# Swaps in a minibinder against an Xcc1710-like domain-containing protein

Target, an Xcc1710-like domain-containing protein: MDLNLQTPGNHLYIRSVSDAGVQVVDRLMVGPIILSASQLLTDWPVSHWRQLSEGSLEPVFALRPEIVLLGTGAVQVFPPPELMMCFHRRGIGIEVMTTPAACRTFNVLVADRRNVVAALLPPGLSPEA

Starting minibinder: SEADRRFRRKLDAFKAIDLSEVTTDEDMDDLIALIAILKYLPADGIEDEDLRREAKKYMAKLRRFAEENMPEEFRRQARALFDAFQ

Co-folded model of the target and the binder:
Amino acid sequence: MDLNLQTPGNHLYIRSVSDAGVQVVDRLMVGPIILSASQLLTDWPVSHWRQLSEGSLEPVFALRPEIVLLGTGAVQVFPPPELMMCFHRRGIGIEVMTTPAACRTFNVLVADRRNVVAALLPPGLSPEA
Amino acid sequence: SEADRRFRRKLDAFKAIDLSEVTTDEDMDDLIALIAILKYLPADGIEDEDLRREAKKYMAKLRRFAEENMPEEFRRQARALFDAFQ
């Protein structure tokens, strides 16, 4: 099912997602990333959803998004309410989903020029311990 | 407006999806993405009230489909999206 009816041309987009990682344009990303229309941040030191905090999310907030998609890996997890409130206090729409769903959502919203940031844990990185 | 026309095209394409053919985990991820897209695409820039009403009606159809047909793991994701939509 192809939800994106426009060819991406002048913004970053996700070409594919698999156990091997998340392919942003021509780069395969095997670690956690933060992605917007114009920026790909690869030195985000969050390898597990339990490490998410207002502090670790600062690189996300610094991009001044209207919408944040939190991709939690191969399975969806629900962050604690305190973390969700960090987004609500800032007027940011936050959605939590699997990384594959987040990637598909990102591509369509960014193509429609929405101010969206994806914070993605790769599907192969974080087996539940 | 151009925003209205872009949204109309997307909504029409989404409505053409045969929900009876949504069966695999990949299809379920696509449907979760569709729900999220519909939540955020009709931003303040859509001027056509009939178009906004049609989108809400379609979202209600998706809510019913999810509750009746999705496996529990995907149903939980869909519920989270729909609950915040209200």
């Amino acid at each position: 099912m192809d939800l994106n009816l426009q060819t991406p041309g002048n913004h970053l987009y996700i070409r594919s997602v698999s156990d091997a990682g998340v392919q942003v344009v021509d780069r395969l990303m095997v670690g956690p990333i933060i992605l917007s229309a114009s920026q790909l941040l690869t030195d985000w030191p969050v390898s597990h959803w339990r490490q998410l905090s207002e502090g670790s999310l600062e690189p996300v907030f610094a991009l001044r998004p209207e919408i944040v998609l939190l991709g939690t890996g191969a399975v969806q997890v629900f962050p604690p309410p305190e973390l969700m409130m960090c987004f609500h206090r800032r007027g940011i729409g936050i959605e939590v989903m699997t990384t594959p769903a987040a990637c598909r959502t990102f591509n369509v919203l960014v193509a429609d020029r929405r101010n969206v940031v994806a914070a993605l844990l790769p599907p192969g990185l974080s087996p539940e311990a | 407006s151009e925003a209205d026309r872009r949204f109309r095209r997307k909504l029409d394409a989404f409505k053409a999806i045969d929900l009876s053919e949504v069966t695999t985990d990949e299809d379920m991820d696509d449907l979760i993405a569709l729900i999220a897209i519909l939540k955020y695409l009709p931003a303040d820039g859509i001027e056509d009230e009939d178009l906004r009403r049609e989108a809400k009606k379609y979202m209600a159809k998706l809510r019913r489909f999810a509750e009746e047909n999705m496996p529990e793991e995907f149903r939980r994701q869909a519920r989270a999206l729909f609950d915040a939509f209200q």

All structures and outcomes here were computed rather than measured, with each effect judged by comparing the scores of predicted interfaces.

## 1. Binder positions 37, 40 and 80

Swapping I to V at position 37, Y to W at position 40 and A to E at position 80 left computed binding about level. V37 kept the isoleucine's packing against target T105 and V108. W40 preserved the tyrosine's contacts with target I67, E95, L109 and R114 and also reached G93, while binder E80 settled against target F78. The added contacts brought no net gain, and the starting design remained the parent sequence.

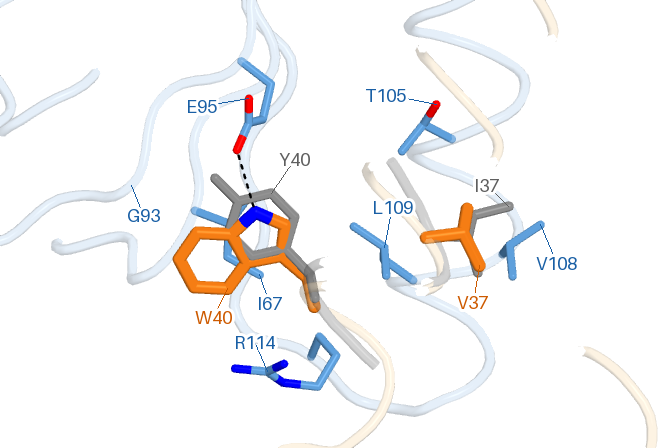
Y to W at position 40 and I to V at position 37, with old side chains gray, new ones orange, and target residues including I67, E95 and V108 blue. Here and below, any dashes link polar atoms that lie close in one sampled model; the text counts only contacts that most of the models share.

## 2. Binder positions 14 and 41

With F to Y at position 14 and L to H at position 41, the mutant scored much like the parent sequence and was not kept. Y14 gained packing against target L3 and a hydrogen bond to its backbone. H41 made a backbone hydrogen bond to target R114 but gave up the leucine's packing on L109 and D112, and binder R6 lost its salt bridge to target D112. Gains and losses may have cancelled.

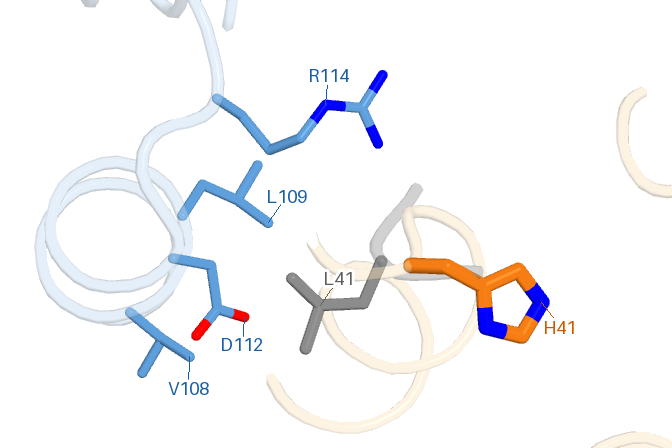
L to H at position 41, beside target V108, L109, D112 and R114.

## 3. Binder positions 26 and 40

Swapping E to H at position 26 and Y to E at position 40 sent computed binding far down. The mutant could not be placed reliably on the target. Previously, E26 had paired with target R104, and Y40 had rested on target I67, E95 and L109. A carboxylate would plausibly suit that greasy and acidic patch poorly, although removing the charge at 26 may also have mattered.

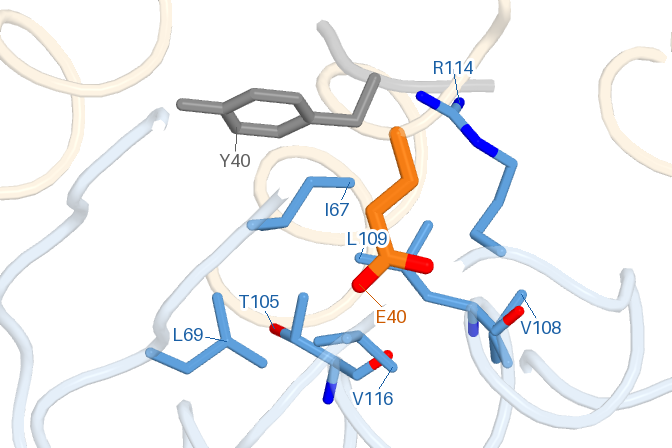
Y to E at position 40, overlaid on the parent pose near target I67, L69 and L109.

## 4. Binder positions 9, 27 and 77

The mutant with R to L at position 9, D to L at position 27 and Q to I at position 77 was far inferior by the score. No trustworthy complex emerged. Of the replaced residues, only Q77 had a steady target partner, Q76. Each swap made a polar side chain hydrophobic, but the contacts did not explain so large a loss.

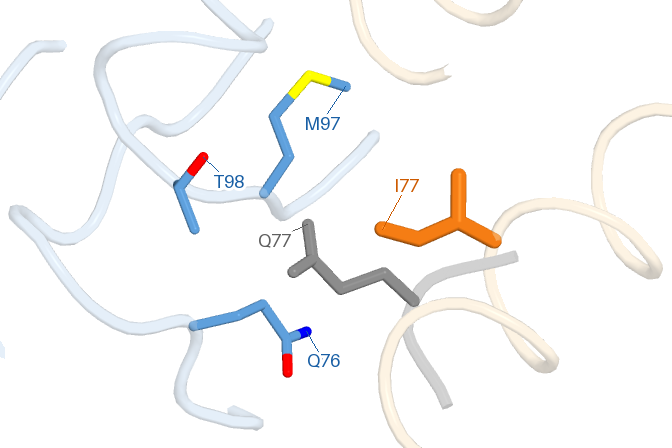
Q to I at position 77, overlaid on the parent pose near target Q76, M97 and T98.

## 5. Binder positions 25 and 45

Carrying D to K at position 25 and G to R at position 45, this mutant was predicted to bind far more tightly and became the parent sequence. Neither old residue had touched the target steadily. K25, in helix 2, now hydrogen-bonded to the backbone of target A74. From a loop, R45 engaged both the charge and the backbone of target D112 and lay against R114, despite their like charges. Either swap could have supplied the gain.

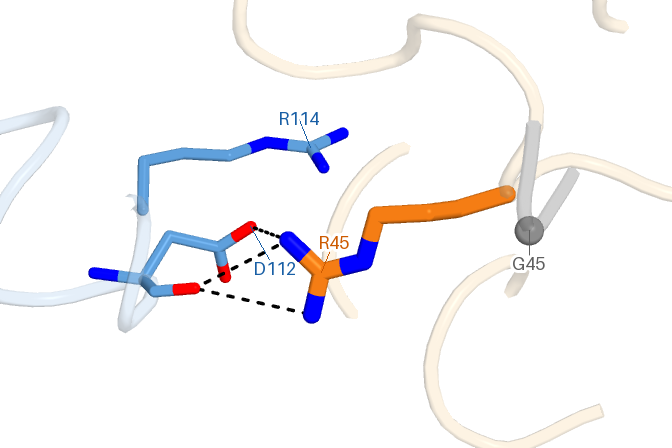
G to R at position 45, with target D112 and R114.

## 6. Binder positions 40 and 57

After swaps of Y to F at position 40 and K to E at position 57, computed binding went down. F40 kept the ring's packing and added target G93, but without a hydroxyl it lost the hydrogen bond to target E95. Binder A13 also left target L5. Position 57, in helix 3, had no steady target contact either way, yet an indirect cost of its charge reversal could not be excluded.

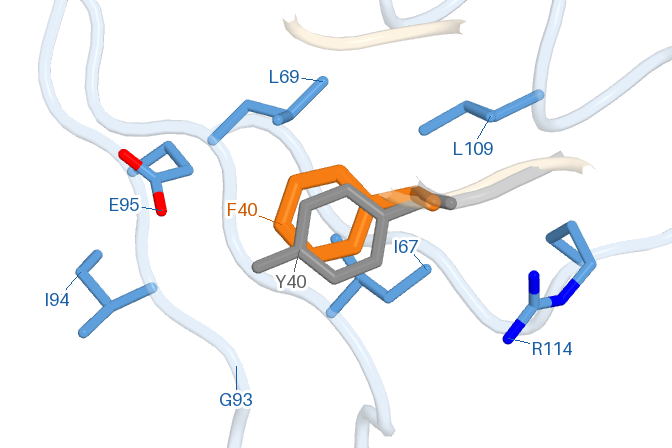
Y to F at position 40, among target I67, G93, E95 and L109.

## 7. Binder positions 6, 30 and 37

Combining R to L at position 6, D to E at position 30 and I to V at position 37 gave a mutant predicted to bind far more weakly. L6 lost the salt bridge to target D112, whereas E30 kept the one to target R104. Binder V37 and L34 lost target L3, and binder A13 and L41 lost target L5 and L109, respectively. Since V37 had been tolerated in mutant 1, the missing arginine or the longer acid seemed likelier causes.

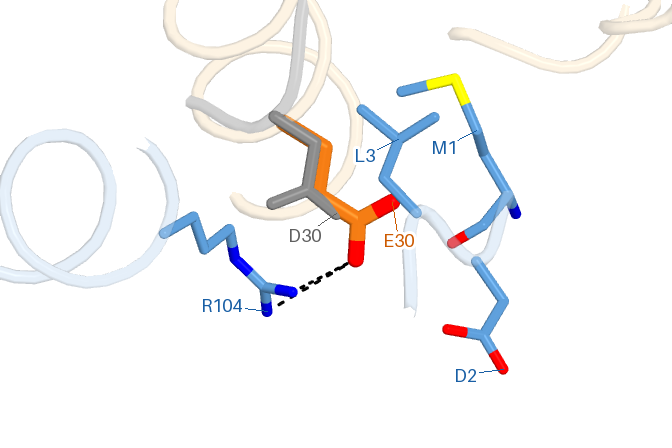
D to E at position 30, with target M1, L3 and R104.

## 8. Binder positions 35, 77 and 80

Swapping I to M at position 35, Q to K at position 77 and A to H at position 80 raised computed binding, and all three entered the parent sequence. K77, in helix 4, still lay against target Q76 and added a salt bridge to E95 and a hydrogen bond to the backbone of V96. Binder M35 had no steady target partner, and H80 only grazed target E95. The lysine's long, charged side chain offered a plausible explanation, though it was not tested alone.

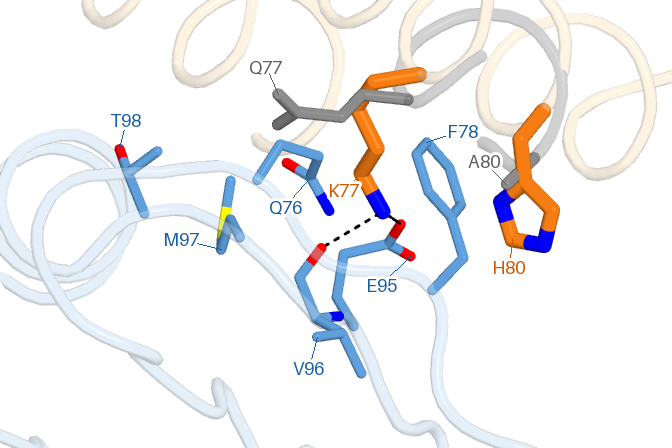
Q to K at position 77 and A to H at position 80, near target Q76, F78, E95 and V96.

## 9. Binder positions 33, 39 and 76

With A to M at position 33, K to S at position 39 and R to K at position 76, computed binding fell steeply. The mutant's placement was uncertain, leaving only the old contacts as clues. A33 had sat against target A101, K39 had paired with target E95, and R76 had leaned on target F78. Methionine may have crowded the interface, and serine could not replace the lysine's charge.

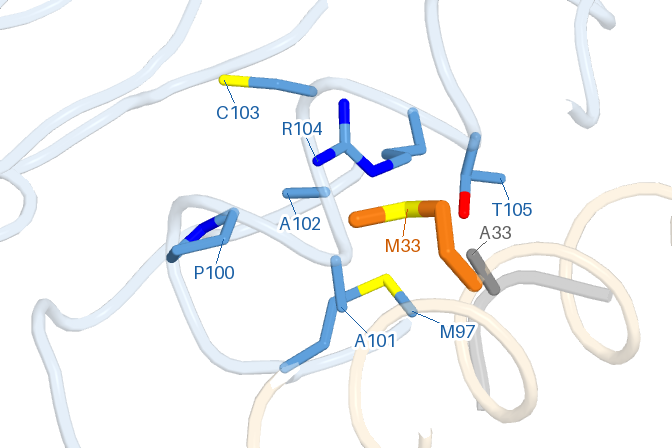
A to M at position 33, overlaid on the parent pose near target A101, R104 and T105.

## 10. Binder positions 25 and 40

The swaps K to L at position 25 and Y to N at position 40 proved far inferior by the score. L25 lost the hydrogen bond to target A74. N40 retained most of the tyrosine's partners, apart from the backbone of target I94, but a small amide probably covered the hydrophobic patch less well. Elsewhere, binder R45 lost its salt bridge to target D112, and binder L81 left target E95.

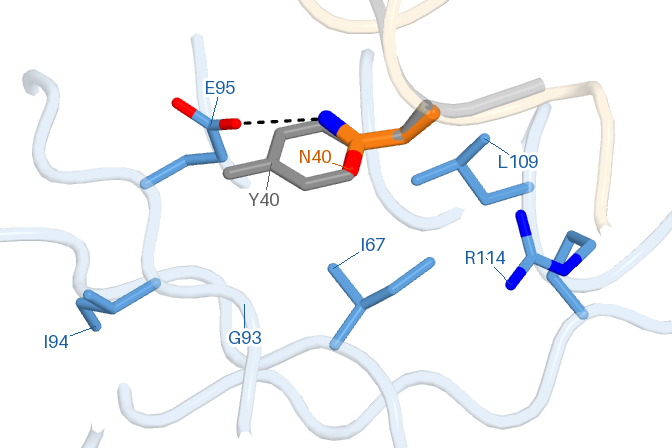
Y to N at position 40, among target I67, I94, E95 and L109.

## 11. Binder positions 33 and 40

A mutant with A to H at position 33 and Y to M at position 40 was predicted to bind much more weakly. It had no dependable bound arrangement. Histidine may have been too bulky where alanine had met target A101, and flexible methionine may have been a poor substitute for a flat ring against target I67 and L109.

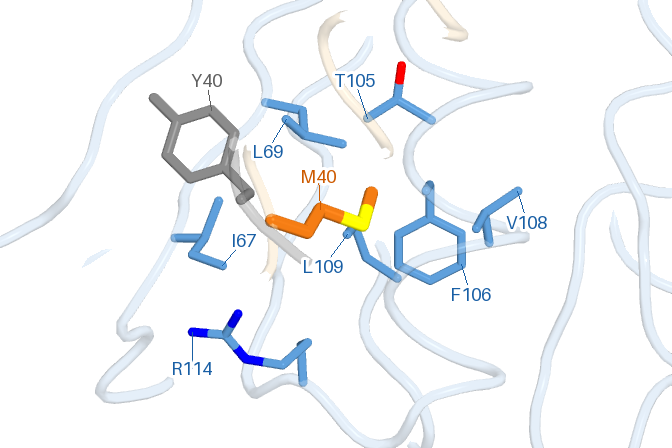
Y to M at position 40, overlaid on the parent pose near target I67, L69 and L109.

## 12. Binder positions 26 and 40

Swapping E to D at position 26 and Y to F at position 40 was superior by the score, giving a new parent sequence. Neither acid at 26 touched the target steadily. F40 gave up hydrogen bonds to target I94 and E95 but extended its packing to L69 and G93. Target E95 gained a hydrogen bond from binder H80 and packing from K39, while binder L41 left target L109 and binder R45 lost its salt bridge.

The same swap at 40 had accompanied a decline in mutant 6. Binder K77 and H80 may now have made the hydroxyl dispensable by satisfying target E95, but the companion swaps also differed.

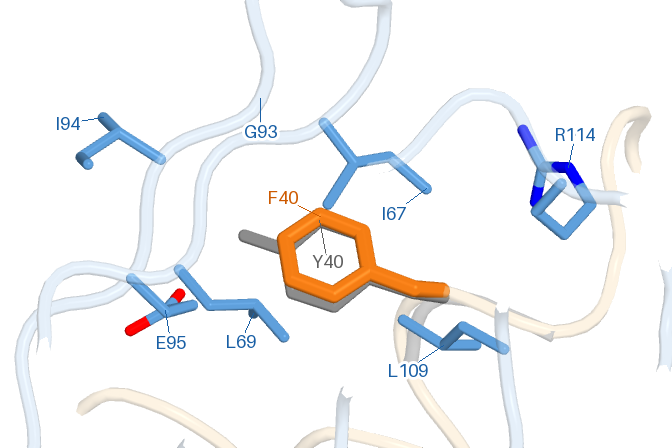
Y to F at position 40, among target I67, L69, G93, E95 and L109.

## 13. Binder positions 30 and 58

Following D to M at position 30 and Y to F at position 58, computed binding dropped sharply. No convincing docked structure was found. Methionine could not reproduce the salt bridge from D30 to target R104, which seemed the more direct cause. Y58 had no steady target contact, though its swap could have affected the binder's fold.

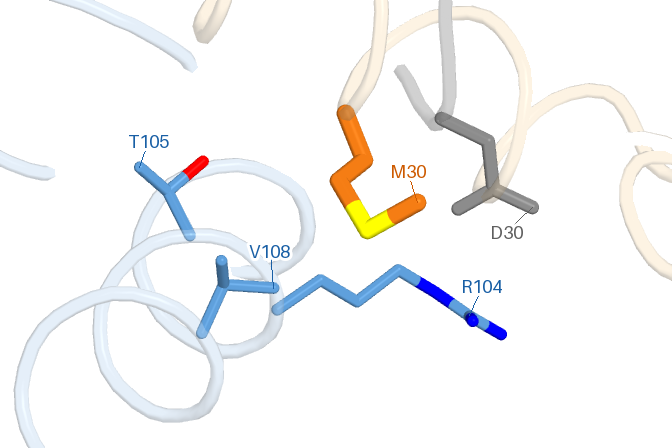
D to M at position 30, with target R104, T105 and V108.

## 14. Binder positions 33, 73 and 81

The mutant bearing A to S at position 33, E to V at position 73 and L to R at position 81 scored far below the parent sequence. S33 traded packing on target A101 and R104 for a hydrogen bond to T105. V73 only brushed target Q76, and R81 lost the leucine's contact with target E95. The binder shifted, drawing its I37 off target T105 and its F40 off target L69, so the new bond apparently could not offset the lost fit.

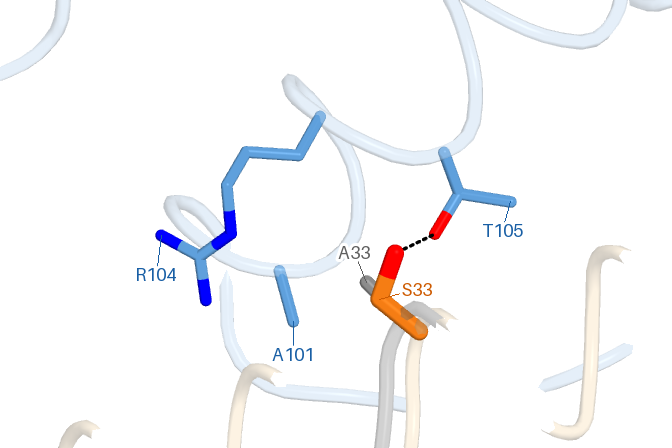
A to S at position 33, with target A101, R104 and T105.

## 15. Binder positions 40, 41 and 77

Swapping F to M at position 40, L to D at position 41 and K to N at position 77 greatly weakened predicted binding. M40 no longer reached target L69, G93 or R114. D41 lost steady contact, perhaps repelled by target D112, and neutral N77 held only a backbone hydrogen bond to target Q76. As the binder moved, its D26 paired with target R104, but its R6, K25 and D29 lost their polar links.

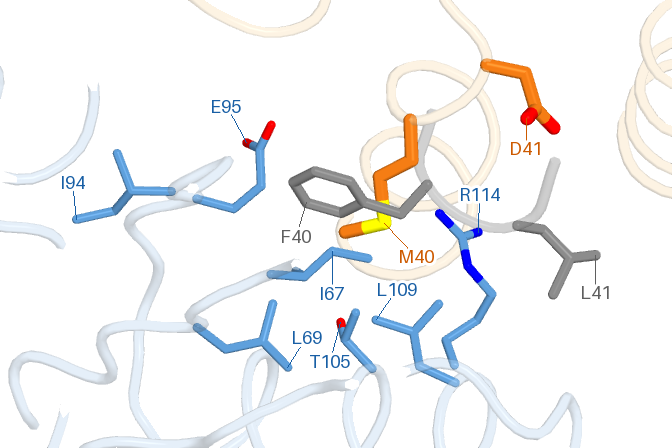
F to M at position 40 and L to D at position 41, near target I67, E95, L109 and R114.

## 16. Binder positions 30, 76 and 80

With D to Y at position 30, R to M at position 76 and H to K at position 80, computed binding went far down. Y30 lay against target R104 without the salt bridge. M76 stayed on target F78, and K80 joined it there, abandoning the histidine's hydrogen bond to target E95. Packing seemingly did not compensate for these polar interactions.

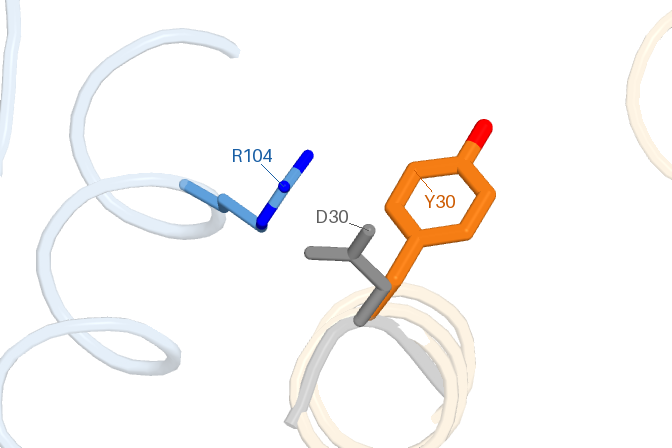
D to Y at position 30, beside target R104.

## What the predictions favored

Mutant 12 was the best design overall and was predicted to bind far more tightly than the start. It carried K25, D26, M35, F40, R45, K77 and H80.

Final sequence: SEADRRFRRKLDAFKAIDLSEVTTKDDMDDLIALMAILKFLPADRIEDEDLRREAKKYMAKLRRFAEENMPEEFRRKARHLFDAFQ

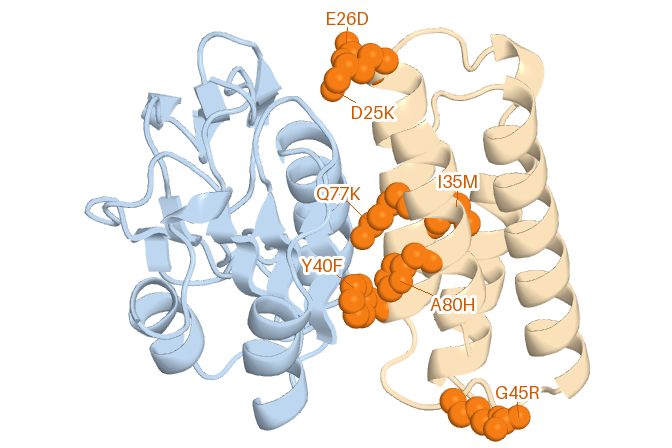
The final complex, with the target pale blue, the binder pale orange and side chains that differ from the start as orange spheres.

Binder helix 2 carried much of the interface. The predictions favored an aromatic ring at 40 against target I67, L69 and L109, aliphatic side chains at 37 and 41, and a small alanine at 33 facing target A101. Around this core they favored complementary charges: binder D30 for target R104, binder R6 for target D112, and binder K39 and K77, supported by H80, for target E95. In helix 4, R76 and L81 added packing. The basic pair at 25 and 45 brought a large predicted gain, although the R45 salt bridge did not persist.

The predictions argued against larger residues at 33, non-aromatic residues at 40, an acid at 41, and removing the charge at 6, 25, 30, 39 or 77. Because every mutant combined swaps, each of these preferences remained an inference.